# Fitting a nanobody to the helical face of a HigA antidote protein

This site asks a binder to cover hydrophobic and aromatic side chains while accommodating the glutamates and the arginine that lie among them. It is mostly helical, with stretches of exposed loop, and belongs to an addiction module antidote protein of the HigA family from Paracoccaceae. All the structures and binding outcomes here come from computation, and none from experiment.

Target sequence: MLQTLNSPTITEALDPVHPGEVLAEEFLAPKGLSAAALARHIGVPANRVSEIVAGRRAITGDTALRLAAAFGTSAEFWMGLQMRWELAVAARRGVGEVGPL

Starting nanobody (VHH): QVQLQESGGGSVQAGGSLKLSCAASGRTYLTFYLGWFRQAPGQDREFVATIDFFGSTEYADSVKGRFTISRDNAKNTGYLQMNSLKPEDTAVYYCAATILAGPDRVENMQYWGQGTQVTVSS

Predicted structure:
């Protein structure tokens, strides 16, 4: 279990959040912007953004750079969300017994 | 959204040290940048230091070498270690957070703490 990702030492318990949920709730909804409209604006196929929003597709470096440009964030913000999501999912599935070398 | 709570302010003699803390709660993924700003009486709020989630830092020239910003991502808490304090460091210190680029600019901060007073006596 990844203690740092799911640590109870924070006053609020934090579930991992897929980057697509953050994109939809914090960026698209407040602007009334559809996934298709965003995809047109950042120059990617429409299904790339819709699949990210649906939680079915990872944010890659290319997408992170395009989202950073569109929304005025850093690309590292998007890659950080993706990293935390991937580690949380992997920890939940478990990796068995792996000791230090 | 995000709540930021500062602690650790107080009074100290010139040359002394203080450590400020900023505890974040709520949607803490929105605290990609954590920063400290300060406001002296009659002055505009000015940038002090910022740190991103990965530990990359930036400092105002006036505090370089004396102040160190850090963060503990597991605790969603940022820190400002202030050494070699001078009377001109006297101000209300504000913790701030944003996901926007340019975290050294007041206008790019999305969330603010209520501030903590630091007073440095000569």
């Amino acid at each position: 279990m990844l203690q740092t990702l799911n640590s109870p030492t924070i006053t609020e318990a934090l579930d991992p959040v897929h980057p697509g949920e953050v994109l939809a709730e914090e960026f698209l909804a407040p602007k009334g912007l559809s996934a298709a409209a965003l995809a047109r604006h950042i120059g990617v196929p429409a299904n790339r953004v819709s699949e990210i929003v649906a939680g079915r597709r990872a944010i890659t470096g290319d997408t992170a750079l395009r989202l950073a440009a569109a929304f005025g964030t850093s690309a590292e913000f998007w890659m950080g969300l993706q990293m935390r999501w991937e580690l949380a999912v992997a920890a939940r599935r478990g990796v068995g017994e792996v000791g230090p070398l | 959204q995000v709540q930021l709570q500062e602690s650790g302010g107080g009074s100290v003699q010139a040359g002394g040290s203080l450590k400020l803390s900023c505890a974040a709660s709520g949607r803490t993924y929105l605290t990609f940048y954590l920063g400290w700003f300060r406001q002296a009486p009659g002055q505009d709020r000015e940038f002090v230091a910022t740190i991103d989630f990965f530990g990359s830092t930036e400092y105002a020239d006036s505090v370089k070498g004396r102040f160190t910003i850090s963060r503990d991502n597991a605790k969603n808490t940022g820190y400002l270690q202030m050494n070699s304090l001078k009377p001109e460091d006297t101000a209300v210190y504000y913790c701030a957070a944003t996901i926007l680029a340019g975290p050294d600019r007041v206008e790019n901060m999305q969330y603010w703490g209520q501030g903590t007073q630091v007073t440095v006596s000569s």

Residues are numbered sequentially along each chain, without an antibody numbering scheme. Each step makes one mutation in the nanobody and is compared with the running best, initially the starting design.

## Step 1: Y29F

In CDR1, Tyr29 lies against the target's Val17, Val22 and Leu81 and hydrogen-bonds to its Glu26. Y29F removes only the hydroxyl.

Predicted affinity falls sharply, and the variant has no reliable binding pose, so we keep tyrosine. The hydroxyl probably helps seat the ring between the hydrophobic patch and the carboxylate, though without a trustworthy structure that is only an inference.

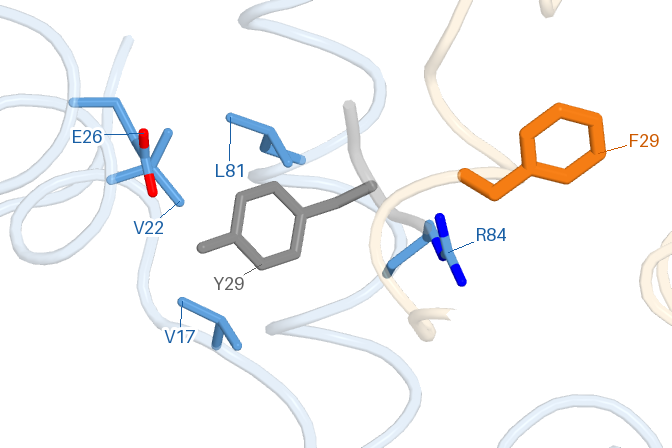
Y29F, laid onto the earlier design's pose near Val17, Val22, Glu26 and Leu81, with the old side chain gray, the new one orange and target residues blue. Here and below, any dashes link polar atoms that lie close in one sampled model; some don't hold up in repeat predictions, and the text doesn't count them.

## Step 2: L100M

Leu100, in CDR3, only grazes the target's Phe71, Gly72 and Thr73. L100M substitutes a more flexible, unbranched chain.

The mutation is predicted to be neutral and is not carried forward. Methionine rests on Gly72, while the nanobody's Leu30 loses contact with the target's Glu26. This peripheral side chain seems to contribute little in either form.

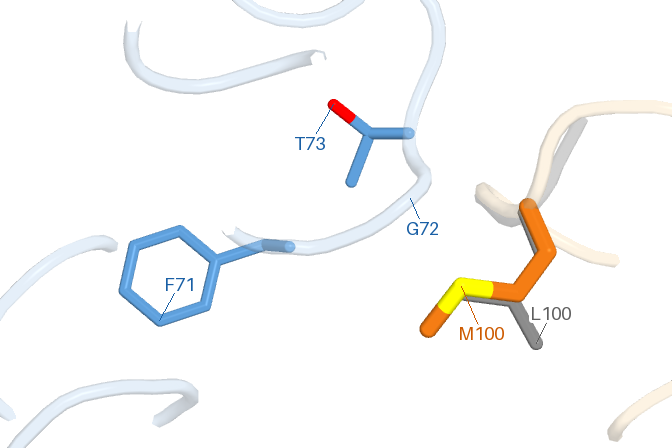
L100M beside the target's Phe71, Gly72 and Thr73.

## Step 3: L100P

L100P replaces the same lightly engaged leucine, at the edge of the target's Phe71 to Thr73 stretch, with proline.

This is predicted to be strongly deleterious, and leucine stays. No convincing pose emerges. Since methionine is tolerated, the trouble probably lies in the backbone: proline restricts its geometry and removes an amide hydrogen, right next to the main-chain hydrogen bond between the nanobody's Ala101 and the target's Gly72.

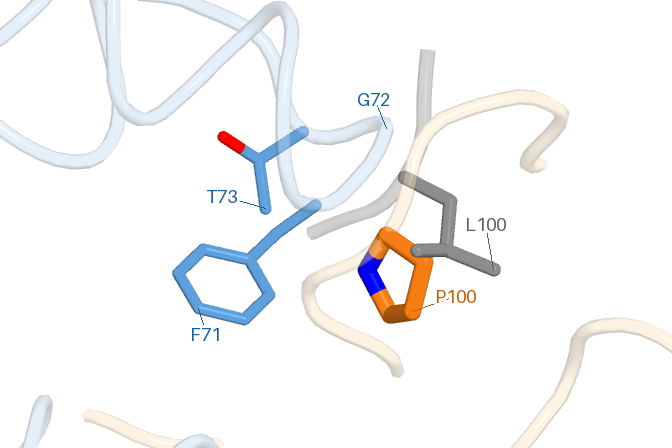
L100P with the target's Phe71, Gly72 and Thr73.

## Step 4: F32L

Phe32 of CDR1 sits against Glu76 and Phe77 on a target helix. F32L keeps the position hydrophobic but gives up the ring.

Predicted affinity drops steeply, so the running best is unchanged. The variant cannot be placed on the target with confidence. Hydrophobicity alone appears insufficient, perhaps because leucine cannot reproduce the broad, flat surface of phenylalanine.

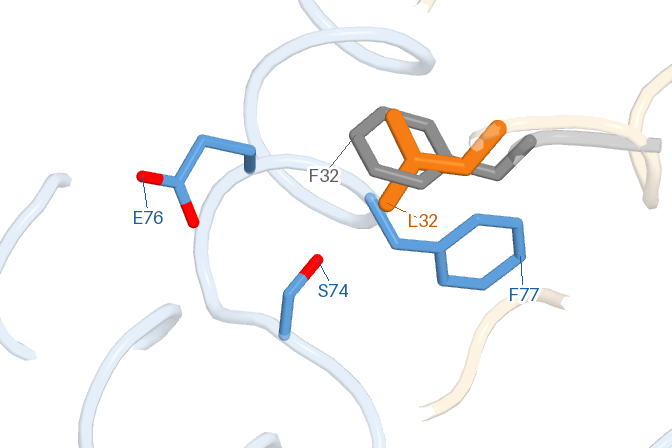
F32L near the target's Ser74, Glu76 and Phe77.

## Step 5: R27K

Arg27, also in CDR1, forms a salt bridge with the target's Glu26. R27K carries the same charge on an amine instead of a guanidinium group.

The mutation is predicted to be beneficial, and this variant becomes the running best. Lysine makes the same salt bridge, so the contacts do not explain the gain. Its smaller charged group may simply fit this acidic spot more comfortably.

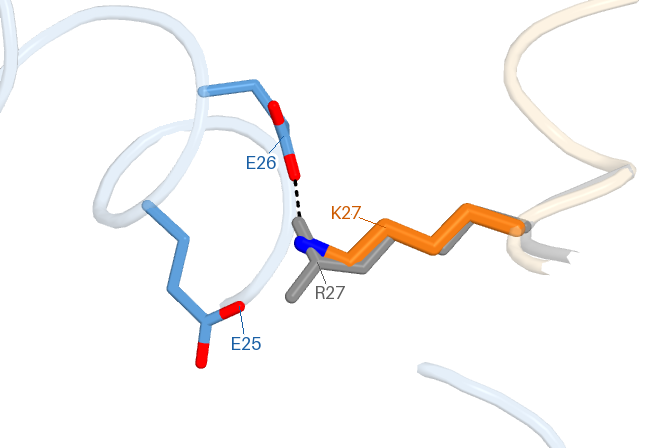
R27K alongside the target's Glu25 and Glu26.

## Step 6: F53Y

In CDR2, Phe53 leans on the target's Arg84. F53Y adds a hydroxyl to the ring.

Predicted affinity rises, and Tyr53 joins Lys27 in the running best. The partner is still Arg84, with no new hydrogen bond apparent. Aromatic rings pair well with arginine, and the more polar tyrosine may better suit a charged neighbor, but the contacts leave the cause open.

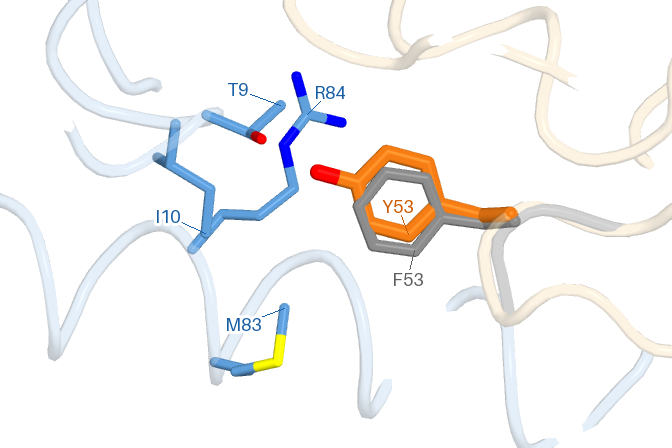
F53Y with the target's Thr9, Ile10, Met83 and Arg84.

## Step 7: F54L

The adjacent Phe54 spans Glu76, Gly80 and Met83 along the target helix. F54L puts a smaller aliphatic group there.

The change is predicted to be deleterious, and we retain phenylalanine. Leucine still reaches Glu76 and Met83 but loses Gly80. A glycine leaves a shallow hollow in a helix surface, which the ring probably fills more completely.

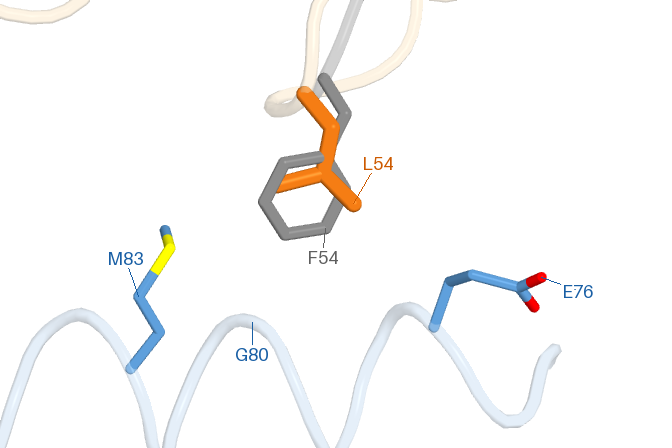
F54L facing the target's Glu76, Gly80 and Met83.

## Step 8: L30R

Leu30 in CDR1 rests against the target's Glu26. L30R introduces a long, positively charged side chain beside that acid.

Predicted affinity falls a long way, and the mutation is dropped. The pose shifts, and arginine, instead of pairing with Glu26, touches the target's Leu14 and hydrogen-bonds to the backbone of Asp15. The nanobody also loses the Lys27 salt bridge and the contact between Tyr29 and the target's Val17. The new interactions apparently come at the expense of a more valuable CDR1 arrangement.

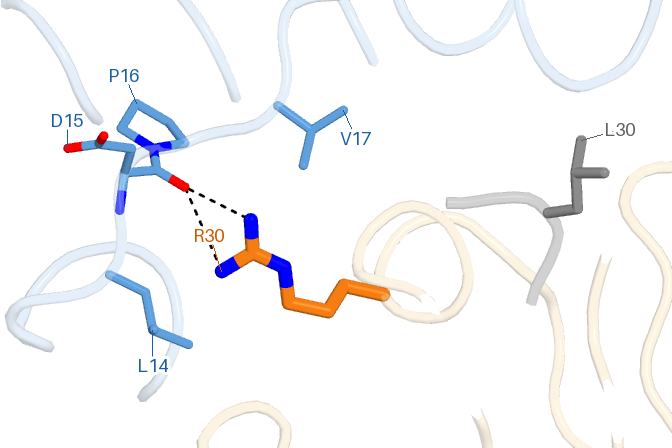
L30R, with the old binder laid onto the new pose, near the target's Leu14, Asp15, Pro16 and Val17.

## Step 9: F32Q

We return to Phe32 and its contacts with the target's Glu76 and Phe77. F32Q replaces the ring with a polar amide.

The predicted effect is strongly deleterious, so Phe32 remains. Glutamine touches both residues, and the nanobody's Tyr33 even gains contact with the target's Ser74. Keeping the same neighbors does not guarantee the same quality of packing. Together with the leucine result, this suggests that the aromatic ring itself matters.

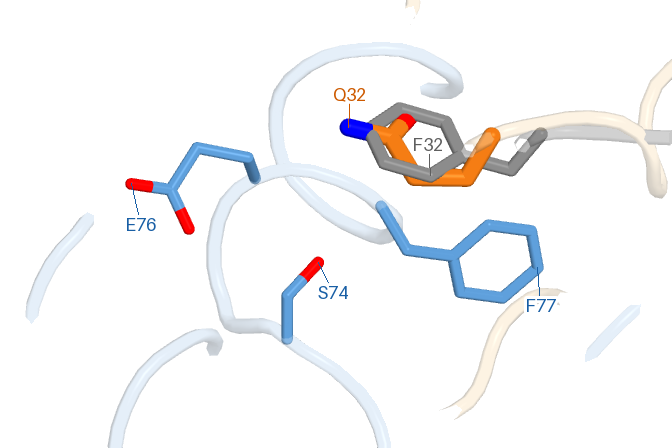
F32Q beside the target's Ser74, Glu76 and Phe77.

## Step 10: Y53M

Tyr53 lies against the target's Arg84. Y53M exchanges its ring for a flexible thioether chain.

Predicted affinity falls, and tyrosine is kept. Methionine still meets Arg84, but presumably makes a poorer partner for arginine than a flat aromatic face does.

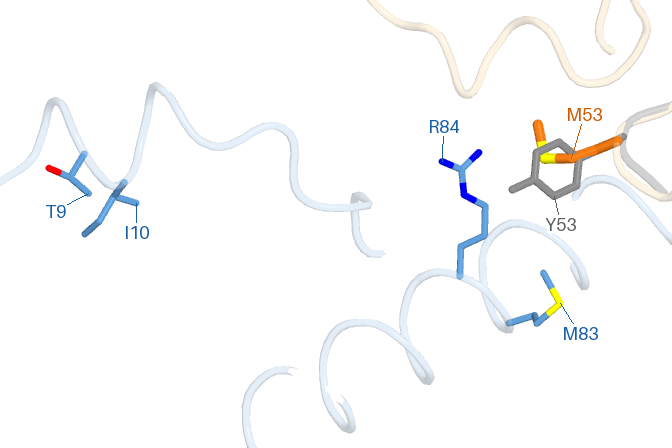
Y53M near the target's Thr9, Ile10, Met83 and Arg84.

## Step 11: A101N

Ala101 in CDR3 makes a backbone-to-backbone hydrogen bond with the target's Gly72. A101N extends its methyl group with an amide.

This is predicted to be beneficial, and the running best now carries Lys27, Tyr53 and Asn101. Asparagine preserves the main-chain bond, nestles against Gly72 and Thr73, and hydrogen-bonds to the backbone of the target's Thr73 and Ser74. Loops expose peptide groups that a helix would satisfy internally, and a short amide is well suited to them. These added bonds are the likely source of the gain.

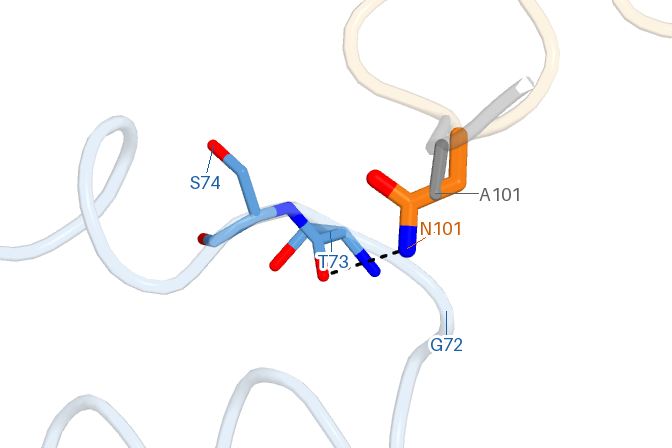
A101N at the target's Gly72, Thr73 and Ser74.

## Step 12: Y53M with Asn101 present

Y53M is now made in the updated running best, again replacing the tyrosine that contacts the target's Arg84.

Once more the mutation is predicted to be deleterious, and it is set aside. Methionine keeps the Arg84 contact, although this time the pose shifts. The same outcome in two backgrounds supports a preference for a ring here.

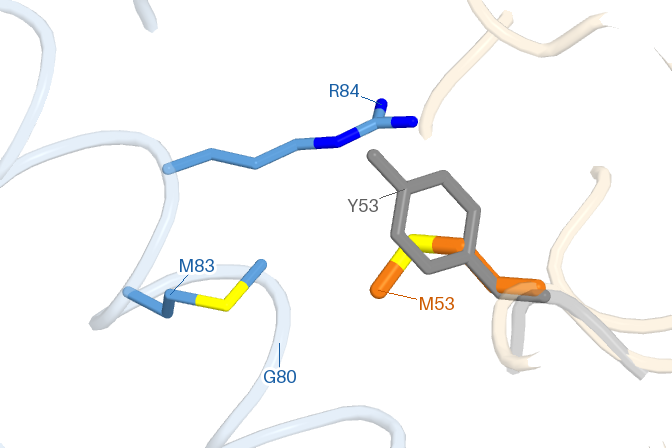
Y53M with the target's Gly80, Met83 and Arg84.

## Step 13: I99Y

Ile99 of CDR3 contacts the target's Phe27, Thr73 and Phe77. I99Y brings a larger, aromatic side chain to this patch.

Predicted affinity is essentially unchanged, and isoleucine stays. Tyrosine holds both phenylalanines but loses Thr73. Elsewhere, Asn101 gains a hydrogen bond to the target's Gly72 backbone, while Tyr29 loses its bond to Glu26. These changes may offset one another. They also caution against attributing the Y29F result entirely to that one hydrogen bond.

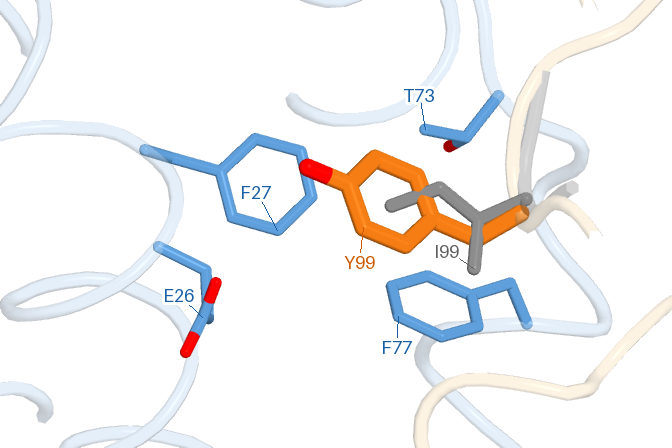
I99Y among the target's Glu26, Phe27, Thr73 and Phe77.

## Step 14: L30E

L30E places a carboxylate where Leu30 touches the target's Glu26.

The model predicts a large loss of affinity, and leucine is retained. The pose shifts, and the new glutamate lies close to Glu26, where the like charges should repel. Repulsion cannot account for the arginine result, however, so the broader inference is that this position suits a compact, uncharged side chain.

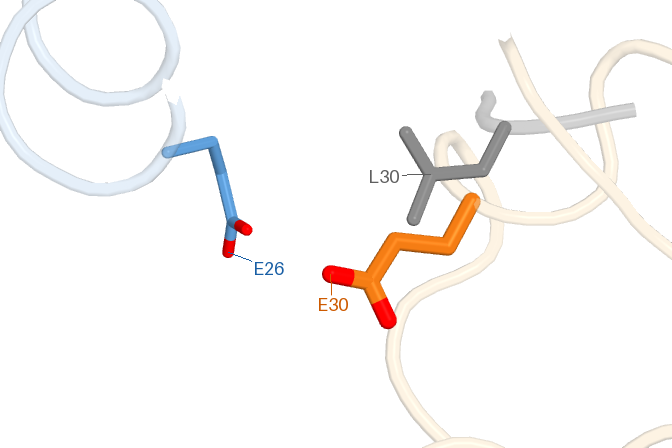
L30E next to the target's Glu26.

## Step 15: I99L

I99L moves the branch point of the isoleucine that meets the target's Phe27, Thr73 and Phe77.

The swap is predicted to be neutral and is not adopted. Like tyrosine, leucine keeps the two phenylalanines and lets go of Thr73, while Lys27 gains a salt bridge to the target's Glu25. Covering the phenylalanines seems to matter more than the precise shape that does it.

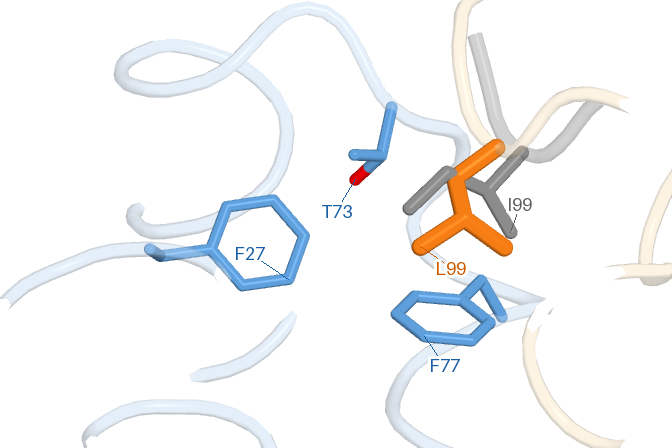
I99L against the target's Phe27, Thr73 and Phe77.

## Step 16: Y33H

Tyr33 in CDR1 just brushes the target's Ser74. Y33H substitutes a smaller, more polar ring.

Predicted affinity holds about level, leaving the running best as it is. Histidine makes no persistent target contact, and Asn101 gains a hydrogen bond to the target's Gly72 backbone. Position 33 probably contributes little directly.

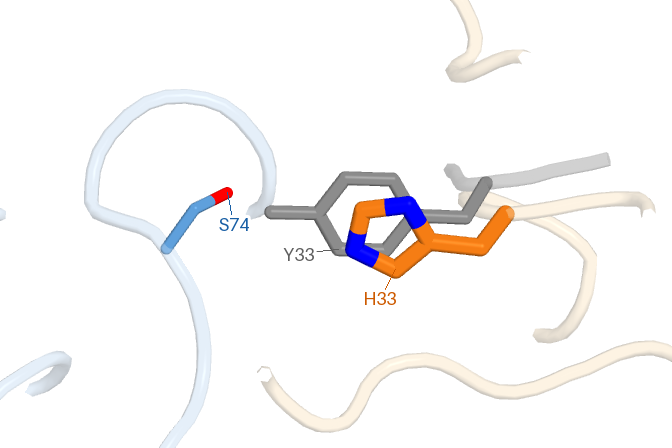
Y33H near the target's Ser74.

## The design with R27K, F53Y and A101N

The best design overall combines these three mutations. It is predicted to bind far better than the starting nanobody, and its interface is modelled with confidence.

Final sequence: QVQLQESGGGSVQAGGSLKLSCAASGKTYLTFYLGWFRQAPGQDREFVATIDYFGSTEYADSVKGRFTISRDNAKNTGYLQMNSLKPEDTAVYYCAATILNGPDRVENMQYWGQGTQVTVSS

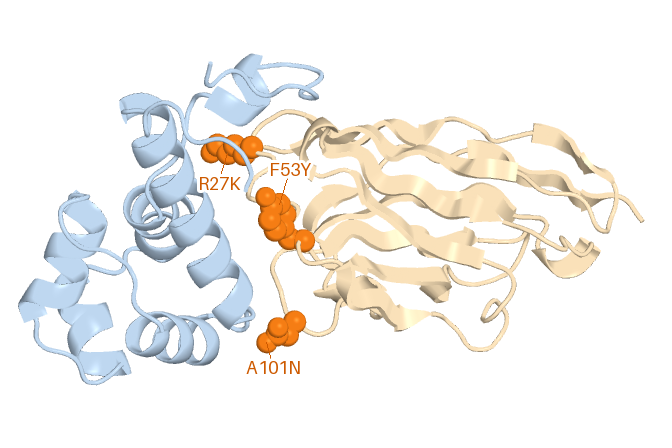
The whole final complex, with the target pale blue, the nanobody pale orange and the side chains that differ from the start as orange spheres.

## What this target wants from a binder

The predictions favor an interface carried by aromatic residues: Tyr29 between the target's Val17, Val22, Leu81 and Glu26, Phe32 against Glu76 and Phe77, Tyr53 on Arg84, and Phe54 over Gly80. Around these, they favor lysine at nanobody position 27 to pair with Glu26, an uncharged leucine at 30, and asparagine at 101 to engage the backbone of the target's Gly72 to Ser74 loop.

There is latitude at position 99, where isoleucine, leucine and tyrosine all cover the target's Phe27 and Phe77, and some at the peripheral positions 33 and 100. The predictions argue against removing the hydroxyl at 29, giving up the rings at 32, 53 or 54, placing either charge at 30, and putting proline at 100.